# Fitting an antibody to an Mce-associated membrane protein

A site that mixes hydrocarbon with charge poses a chemical problem: a binder must cover the nonpolar side chains without stranding polar groups away from water. The target here, an Mce-associated membrane protein from Nocardioides, presents such a surface across its helices, strands and loops. The binder is an antibody Fv.

Target sequence: MVVAAWSGLSLRSSTHDADDRDAALEAARRAAQTFTTYDYRELDGSFDALLALGTENFRSSFGEAVKQLRPIIRREKARSSGEVVATALGDSTGDDSVMVLVAMDVRVDNRSAQQGEERRFRLRLALQRIEGEWLLDEIATVT

Starting Fv: VH: QITLKESGPTLVKPTQTLTLTCTFSGFFLIHLQYADSWIRQPPGKALEWLALIDDDDNKRNNPSLKSRLTVTKDTSKNQVVLTMTNMDPVDTATYYCARSFLGPVFQYWGQGTLVTVSS VL: DIQMTQSPSSLSTSVGDRVTITCRASQGISKGLAWYQQKPGKAPKLLIYENPDFGSGVASRFSGSGSGTDFTFTISSLQPEDVATYFCQQFYSSPTTFGQGTKLEIK

Folding the sequences together gives this model.
């Protein structure tokens, strides 16, 4: 009984099974969608939704990065909407750390250009699992 | 945590061409419309805007210097490059790169690099 | 080019004092003006874009006003951390241009 339990636990703890892979991909999808979707009229709400998906590292970095941008986004009446086109697992650096590649289309409108161009982005999301939840730690463009 | 860093020579002789590189690291709201500018500050004098390149590769140079300035970017390296020809001692200044999102003001700056032009 | 002239060029005053700095544009720029703070050895920091915005992370003691050619930057109660050079930028007309700065010190 104990030997069988160890084998089962060891197998589960040493590999990324299909359920764990799907959970990471879905977390990355949500994070990318939330990161690229906001409205100047509800900017604090949009940022709060994103912070809820991030690690403490992401929350600290995001807060510092947007200090200067909030008034600009409000003044320019910017709105952004993103749509995830595809996700793929990248390299793993441990059992609780994974990289996800995301392709998505994003449109940004502001008061000067109410019908902004849709642009394709390729993103790399670093996720960490903390207390059973995959959280966004870092986000960057690939190309 | 978006950071910008200028790199290039700190000493240039008159008539030489200056090449400065700005390297961007850290991402946030990278899908916003943006422009990258070069701005200089001679010792004890006002800042002077030099040139920009935007996310659509449109370029603009300060008319007072336009034939001397070339700005390019390499998106794969996250770099913007300024080339300035025929340097003169009056071009001695601290050179900054800066990024503007959505509007005409500069939210993010590099630390600056002092370029001295002398024999 | 639109020239921006700041006054005074330097100012020394006490903690808690009200500070006023002006910028004058050589021609009308409507409300197309921004204010920056630059501490020694550091890059400039954007403080005010046209008007201050609530929740922007800029201290409420900083304010800007004006339109046309005459603009004022005010610190309602000077703090020790406000020692810096302050300058304006016009973004109404290309090329964008900057004031020469006002150095603020504490007595």
């Amino acid at each position: 009984m104990v030997v069988a339990a160890w084998s089962g636990l060891s197998l589960r703890s040493s590999t990324h099974d299909a359920d764990d892979r799907d959970a990471a991909l879905e977390a990355a999808r949500r994070a990318a969608q939330t990161f690229t979707t906001y409205d100047y009229r509800e900017l604090d709400g949009s940022f709060d939704a994103l912070l809820a998906l991030g690690t403490e590292n992401f929350r600290s970095s995001f807060g510092e990065a947007v200090k200067q941008l909030r008034p600009i986004i409000r003044r320019e009446k910017a709105r952004s909407s993103g749509e995830v086109v595809a996700t793929a697992l990248g390299d793993s650096t441990g059992d609780d750390s994974v990289m996800v590649l995301v392709a998505m289309d994003v449109r940004v409108d502001n008061r000067s250009a109410q019908q902004g161009e849709e642009r394709r982005f390729r993103l790399r999301l670093a996720l960490q699992r903390i207390e059973g939840e995959w959280l966004l730690d870092e986000i960057a463009t690939v190309t | 945590q978006i950071t910008l860093k200028e790199s290039g020579p700190t000493l240039v002789k008159p008539t030489q061409t200056l090449t400065l590189t700005c390297t961007f690291s850290g991402f946030f709201l990278i899908h916003l419309q943006y422009a990258d500018s070069w701005i200089r500050q001679p010792p004890g004098k006002a800042l002077e805007w030099l040139a920009l390149i935007d996310d659509d590769d449109n370029k603009r140079n300060n008319p007072s210097l336009k034939s001397r300035l070339t700005v390019t970017k390499d998106t794969s390296k996250n770099q913007v490059v300024l080339t300035m020809t025929n340097m003169d001692p009056v071009d001695t200044a601290t050179y900054y790169c800066a990024r503007s999102f959505l509007g005409p003001v500069f939210q993010y700056w590099g630390q600056g690099t002092l370029v001295t032009v002398s024999s | 080019d639109i020239q921006m002239t700041q006054s005074p060029s330097s100012l020394s005053t006490s903690v808690g004092d009200r500070v006023t700095i002006t910028c004058r544009a050589s021609q009308g720029i409507s409300k197309g003006l921004a204010w920056y703070q630059q501490k020694p050895g550091k890059a400039p920091k954007l403080l005010i874009y046209e008007n201050p915005d609530f929740g922007s992370g800029v201290a409420s003691r900083f304010s800007g006003s004006g339109s046309g050619t005459d603009f004022t930057f005010t610190i309602s109660s000077l703090q020790p951390e406000d020692v810096a050079t302050y300058f304006c930028q016009q973004f109404y007309s290309s090329p964008t241009t900057f004031g020469q700065g006002t150095k603020l010190e504490i007595k």

Residues are numbered sequentially along each chain, not by an antibody convention. All structures and binding outcomes are computed predictions, not laboratory measurements. Each variant is made from, and compared with, the reference, meaning the best design so far.

## Heavy-chain CDR3 and the light-chain CDR2 region

The first substitution is heavy-chain Y108Q. The tyrosine rests on target L69 and hydrogen-bonds to the backbone of A65. Y108Q makes predicted binding little different, so the reference stands. Glutamine only grazes target Q68, but heavy-chain I2 now reaches Q68 and L69, which may compensate.

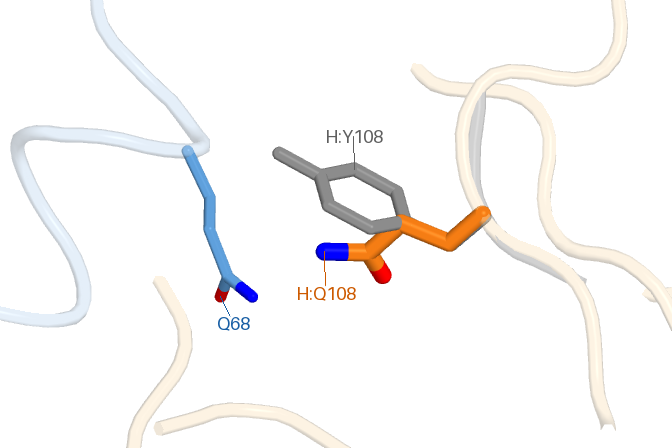
Heavy-chain Y108Q near target Q68, with the old side chain overlaid in gray, the new one orange and the target blue. Here and below, any dashes link polar atoms that lie close in one sampled model; a bond that most other predictions lack is treated as absent in the text.

Light-chain Y49F/E50F replaces a tyrosine that lies against target I72 and R75 and hydrogen-bonds to R75 and E76, and a glutamate that pairs with R75. The expectation is that binding weakens, and the pair is dropped. No reliable pose emerges, but phenylalanine could supply neither the side-chain hydrogen bonds nor the salt bridge.

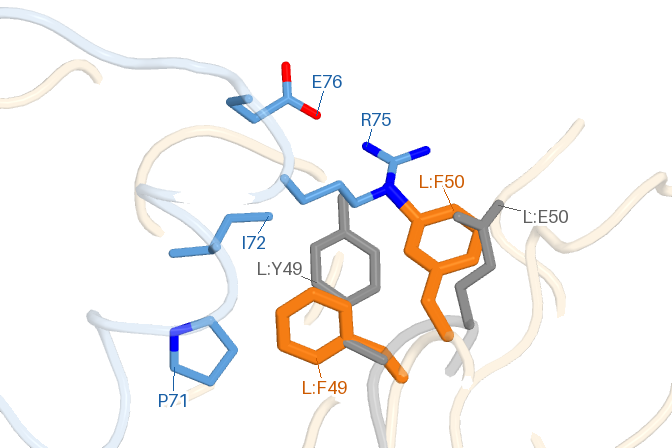
Light-chain Y49F/E50F with target P71, I72, R75 and E76.

Light-chain P52A changes a proline with no lasting target contact. Computed binding is tighter, and this variant becomes the reference. Alanine merely brushes target R75, while light-chain F54 gains contact with target P71. Removing the proline's backbone constraint may let the loop settle better.

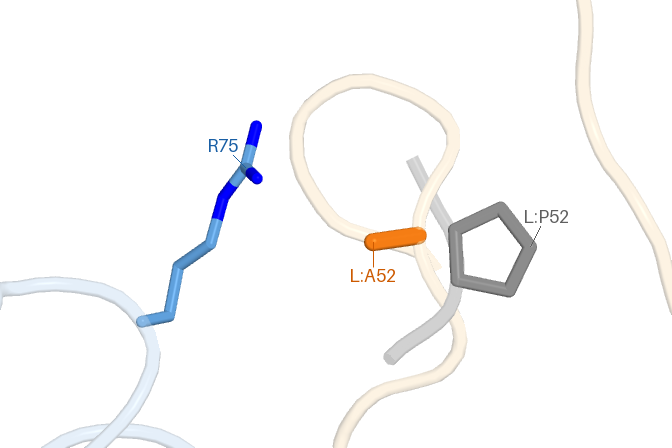
Light-chain P52A, old and new overlaid, beside target R75.

## Heavy-chain CDR1 and contacts along the target helix

Heavy-chain L32W/light-chain Y49D alters a leucine nestled against target Y38 and V108, and the tyrosine that meets target I72, R75 and E76. The pair likely makes a far looser binder and is discarded. The complex cannot be modelled with confidence. Crowding by tryptophan and repulsion between aspartate and target E76 are both plausible.

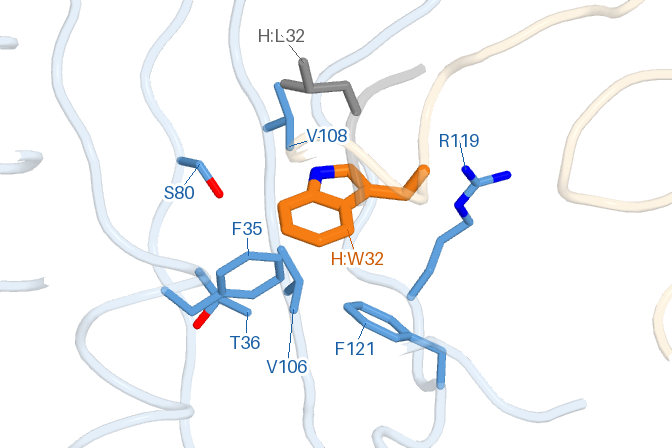
Heavy-chain L32W among target F35, V106, V108 and F121.

Heavy-chain L32N changes only the leucine beside target Y38 and V108. The model says the interface weakens greatly, so leucine stays. Although the pose is uncertain, asparagine is roughly leucine's size, suggesting that polarity is costly among these hydrophobic neighbours.

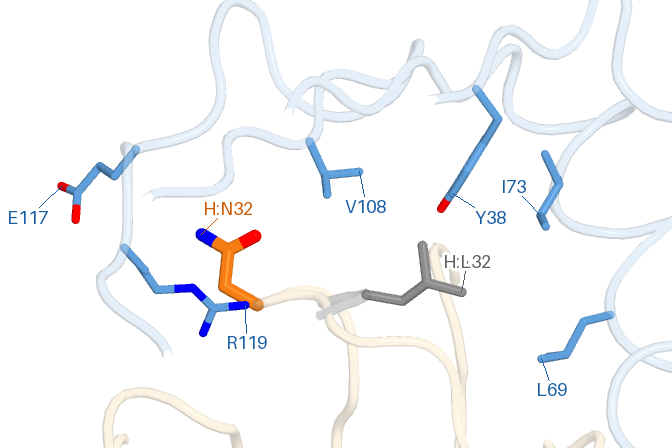
Heavy-chain L32N overlaid on the earlier pose, near target Y38, I73 and V108.

Heavy-chain L32H/light-chain S56Q replaces that same leucine and a serine lying against target K67 and Q68. The substitutions make predicted binding weaker and are not kept. Histidine only skims target V108, and glutamine only skims P71. Lost packing at either position could be responsible.

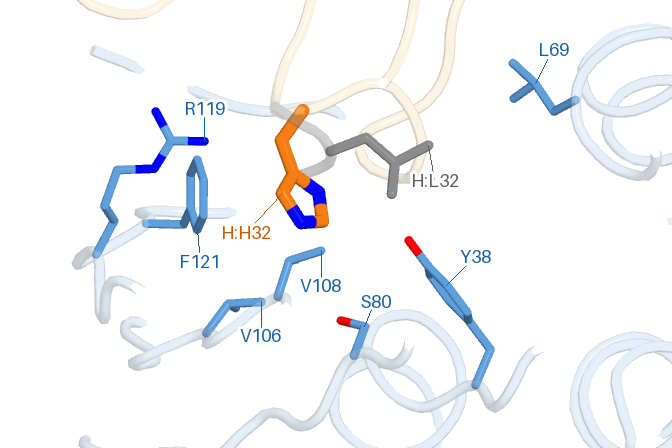
Heavy-chain L32H with target Y38, V106 and V108.

Heavy-chain L102V/light-chain Y49D shortens a leucine touching target I73 and E76, and again removes the tyrosine from target I72, R75 and E76. Binding is expected to weaken sharply, leaving the reference unchanged. With no dependable pose, valine's shorter reach and aspartate's charge remain only candidate explanations.

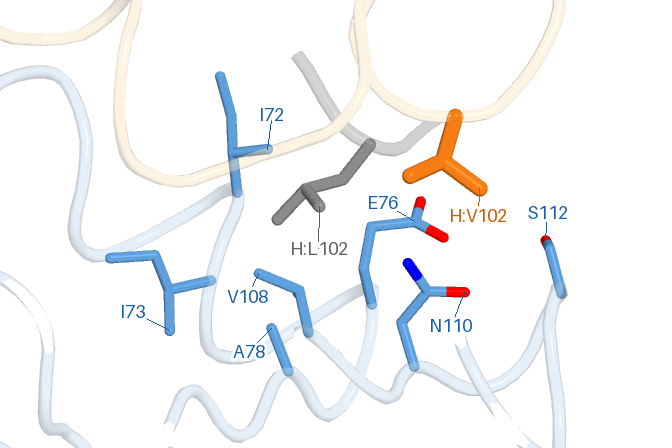
Heavy-chain L102V with target I72, I73, E76 and A78.

## The heavy-chain CDR3 region and its light-chain border

Heavy-chain F101V/Y108I removes two aromatic rings from target L69, the tyrosine also touching Q68. The computation gives tighter binding, and both substitutions enter the reference. Valine sits against target I72, isoleucine finds no steady partner, and heavy-chain I2 engages target Q68 and L69. Repacking along the helix may explain the gain, though neither substitution can claim it alone.

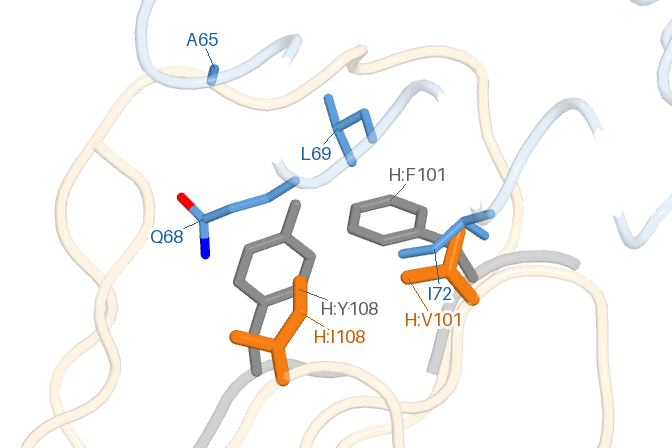
Heavy-chain F101V/Y108I with target A65, Q68, L69 and I72.

Light-chain S56T adds a methyl group to a serine that now just reaches target P71. The binder is likely neither tighter nor looser, and serine remains. Threonine makes the same glancing contact, consistent with a peripheral position.

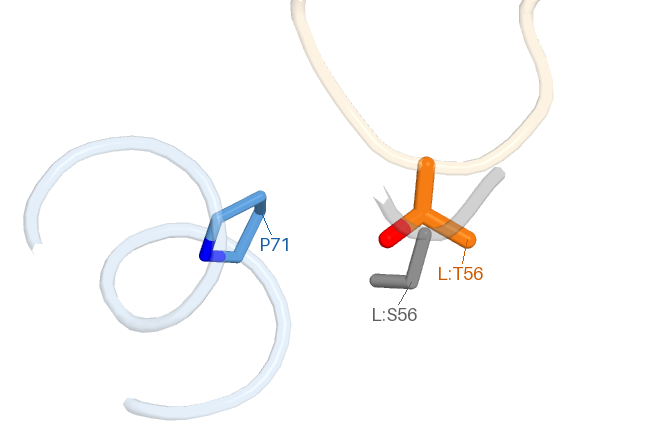
Light-chain S56T beside target P71.

Heavy-chain L102I moves the branch point of a side chain resting on target E76. According to the model, this weakens the interface, so leucine is retained. Isoleucine still touches target E76 and adds N110, so the contacts do not explain the loss. Branching next to the backbone, a feature shared with valine, may suit this loop poorly.

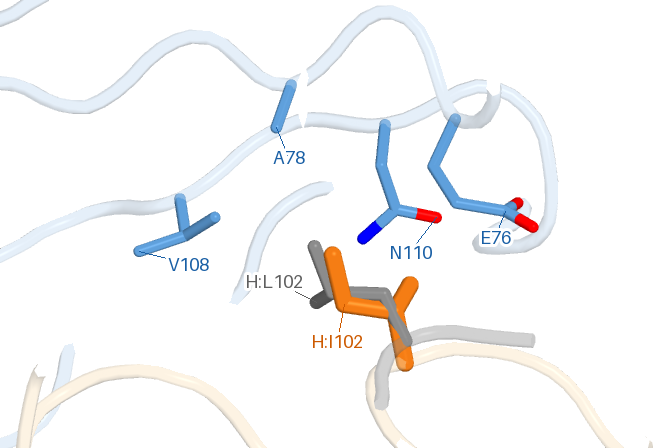
Heavy-chain L102I with target E76, A78, V108 and N110.

## Heavy-chain CDR1 and the surrounding interface

Heavy-chain F27M/I108Y replaces a phenylalanine surrounded by target F35, F58, S61, F62, A65 and I139, and restores tyrosine where isoleucine has no stable contact. Together they leave predicted binding about the same, and neither is adopted. Methionine loses target F35 and I139, while tyrosine regains L69 and the backbone bond to A65. A loss and a gain may cancel.

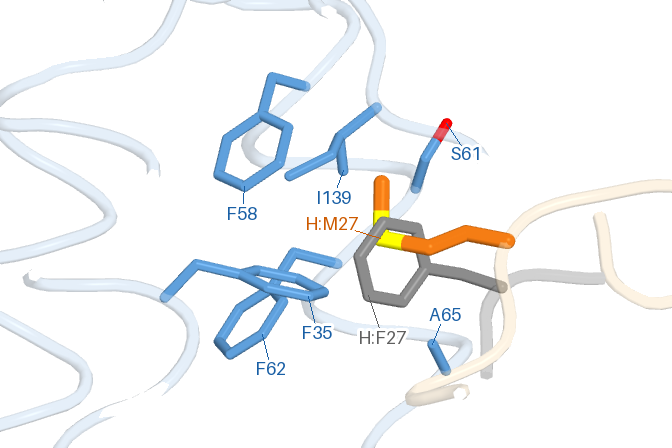
Heavy-chain F27M among target F35, F58, F62 and I139.

Heavy-chain L32Y/Q33D changes two lightly engaged residues, the leucine now brushing target Y38, I73 and V108, and the glutamine brushing R119. The prediction is that binding weakens greatly, and the variant is set aside. Aspartate forms a salt bridge with target R119, but tyrosine scarcely meets Y38, and heavy-chain F28 leaves target L69. The new ion pair perhaps cannot repay disturbed loop packing.

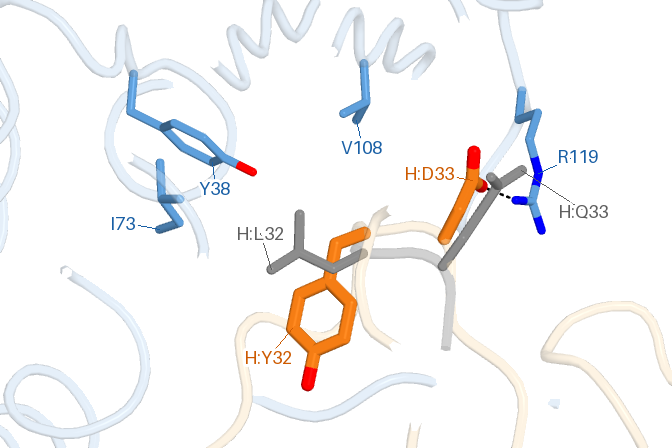
Heavy-chain L32Y/Q33D with target Y38, I73, V108 and R119.

Heavy-chain I108Y/light-chain D53P replaces two residues without persistent target contacts. Computed binding is tighter, giving a new reference. Tyrosine covers target Q68 and L69, proline grazes R75, and heavy-chain Q33 bonds to the backbone of target V108. Renewed helix packing, a stiffer light-chain loop or both could account for the gain.

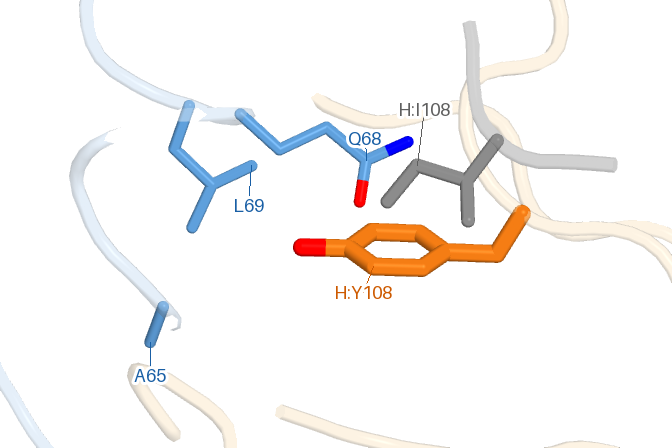
Heavy-chain I108Y with target A65, Q68 and L69.

Heavy-chain L32I/light-chain Y49F alters a leucine lightly touching target Y38, L69 and V108, and a tyrosine that lies on target I72 and R75, with hydrogen bonds to R75, E76 and R111. The result is likely a far looser binder, and it is not retained. Isoleucine rests on target Y38, while phenylalanine keeps only the packing against R75. The missing hydroxyl is a plausible cause, although the reshaped heavy-chain side chain may also matter.

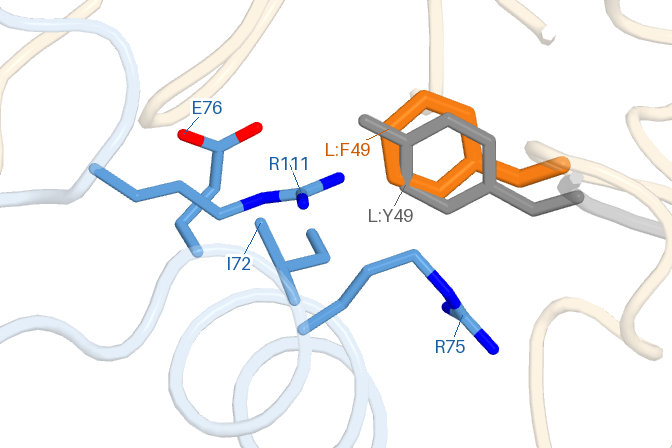
Light-chain Y49F with target I72, R75, E76 and R111.

Heavy-chain F27W/light-chain A52W enlarges the ring contacting target F35, S61, F62, A65 and I139, and the alanine brushing target R75. The model indicates a weaker interface, so the reference holds. The heavy-chain tryptophan trades target F62 and A65 for F58 and E138, while the light-chain one leans on R75. Heavy-chain F28 loses target L69, suggesting that added bulk displaces neighbouring contacts.

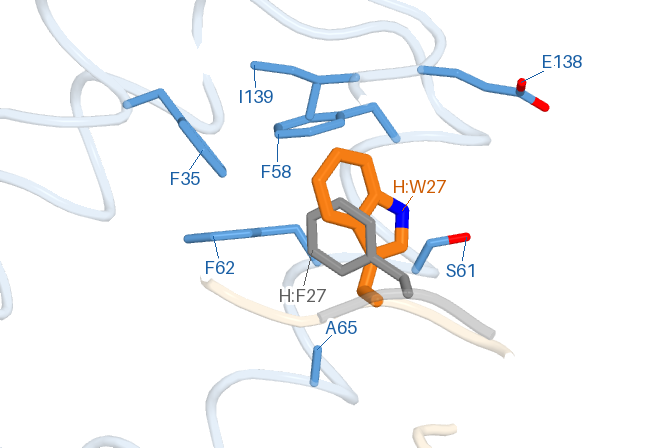
Heavy-chain F27W among target F35, F58, F62, E138 and I139.

Heavy-chain I30Y/light-chain G55L replaces an isoleucine set against target L123, A140 and T141, and a glycine just within reach of target P71. The pair makes predicted binding stronger and is carried forward. Tyrosine only skims target F121 and T141, whereas leucine settles onto P71. Covering that nonpolar ring may help, but the two effects are not separated.

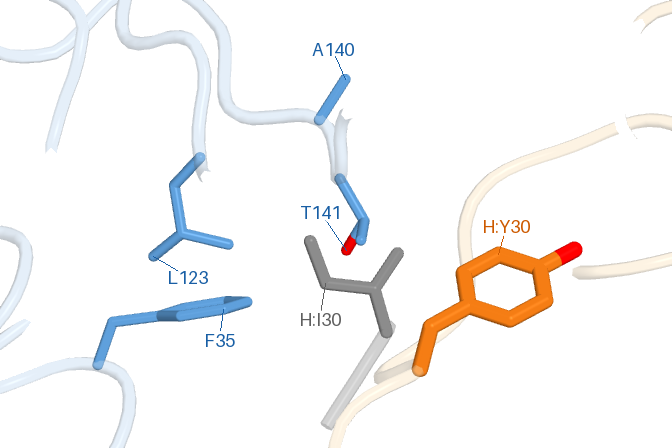
Heavy-chain I30Y with target F35, L123, A140 and T141.

Heavy-chain F27N/Y108T exchanges two aromatics for small polar residues, the first on target F35, F62, A65 and I139, the second on Q68 and L69. Binding is expected to weaken, so both rings stay. Asparagine keeps target F62 and bonds to the backbone of S61, while threonine has no lasting contact. One hydrogen bond probably cannot replace so much nonpolar packing.

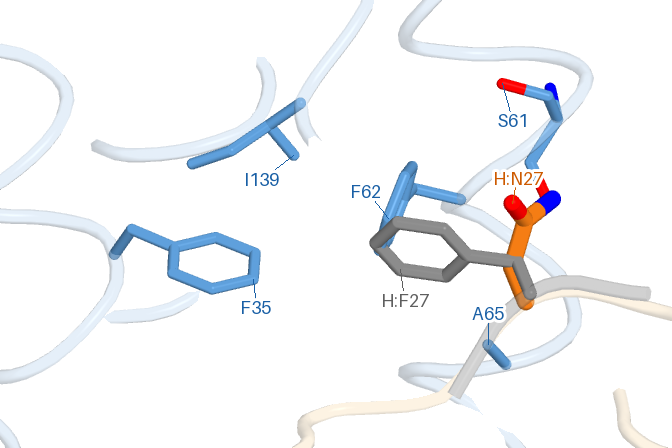
Heavy-chain F27N with target F35, S61, F62, A65 and I139.

## The assembled interface

The best design carries heavy-chain I30Y/F101V and light-chain P52A/D53P/G55L, with heavy-chain Y108 restored. It is predicted to bind far better than the start, through a confidently modelled interface.

Final Fv: VH: QITLKESGPTLVKPTQTLTLTCTFSGFFLYHLQYADSWIRQPPGKALEWLALIDDDDNKRNNPSLKSRLTVTKDTSKNQVVLTMTNMDPVDTATYYCARSVLGPVFQYWGQGTLVTVSS VL: DIQMTQSPSSLSTSVGDRVTITCRASQGISKGLAWYQQKPGKAPKLLIYENAPFLSGVASRFSGSGSGTDFTFTISSLQPEDVATYFCQQFYSSPTTFGQGTKLEIK

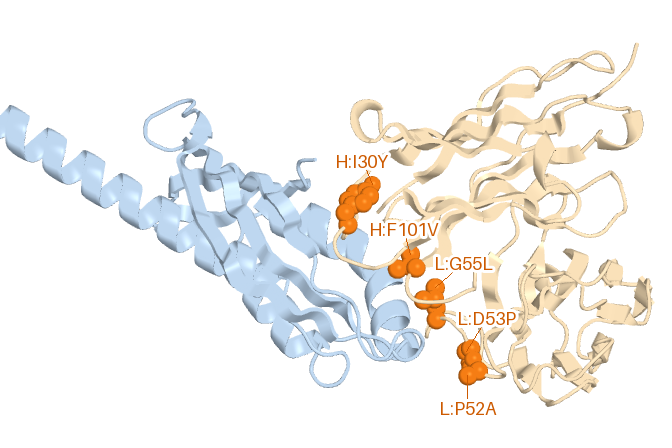
The final complex, with the target pale blue, the binder pale orange and side chains that differ from the start as orange spheres.

The predictions favor a hydrophobic heavy-chain CDR1, with F27 against target F35, F62 and I139, and leucine at position 32, near target Y38 and V108. Heavy-chain F28, L29 and H31 extend this packing, though they are never varied. Along the target helix, the favored combination places heavy-chain V101 and L102 around target I72, heavy-chain Y108 on target Q68 and L69, and light-chain L55 on target P71. Heavy-chain position 108 appears comparatively tolerant, and light-chain position 52 prefers alanine to proline.

The target's charged residues have polar partners in the final model. Light-chain Y49 offers a ring to target R75 and hydrogen bonds to E76 and R111, while light-chain E50 and heavy-chain D55 pair with target R111 and R119, respectively.

The predictions argue most directly against asparagine at heavy-chain 32 and isoleucine at heavy-chain 102. Every other replacement of heavy-chain L32, and every replacement of light-chain Y49, also accompanies weaker predicted binding, though always alongside a second substitution. A new salt bridge or hydrogen bond appears a poor bargain here when it costs established nonpolar packing.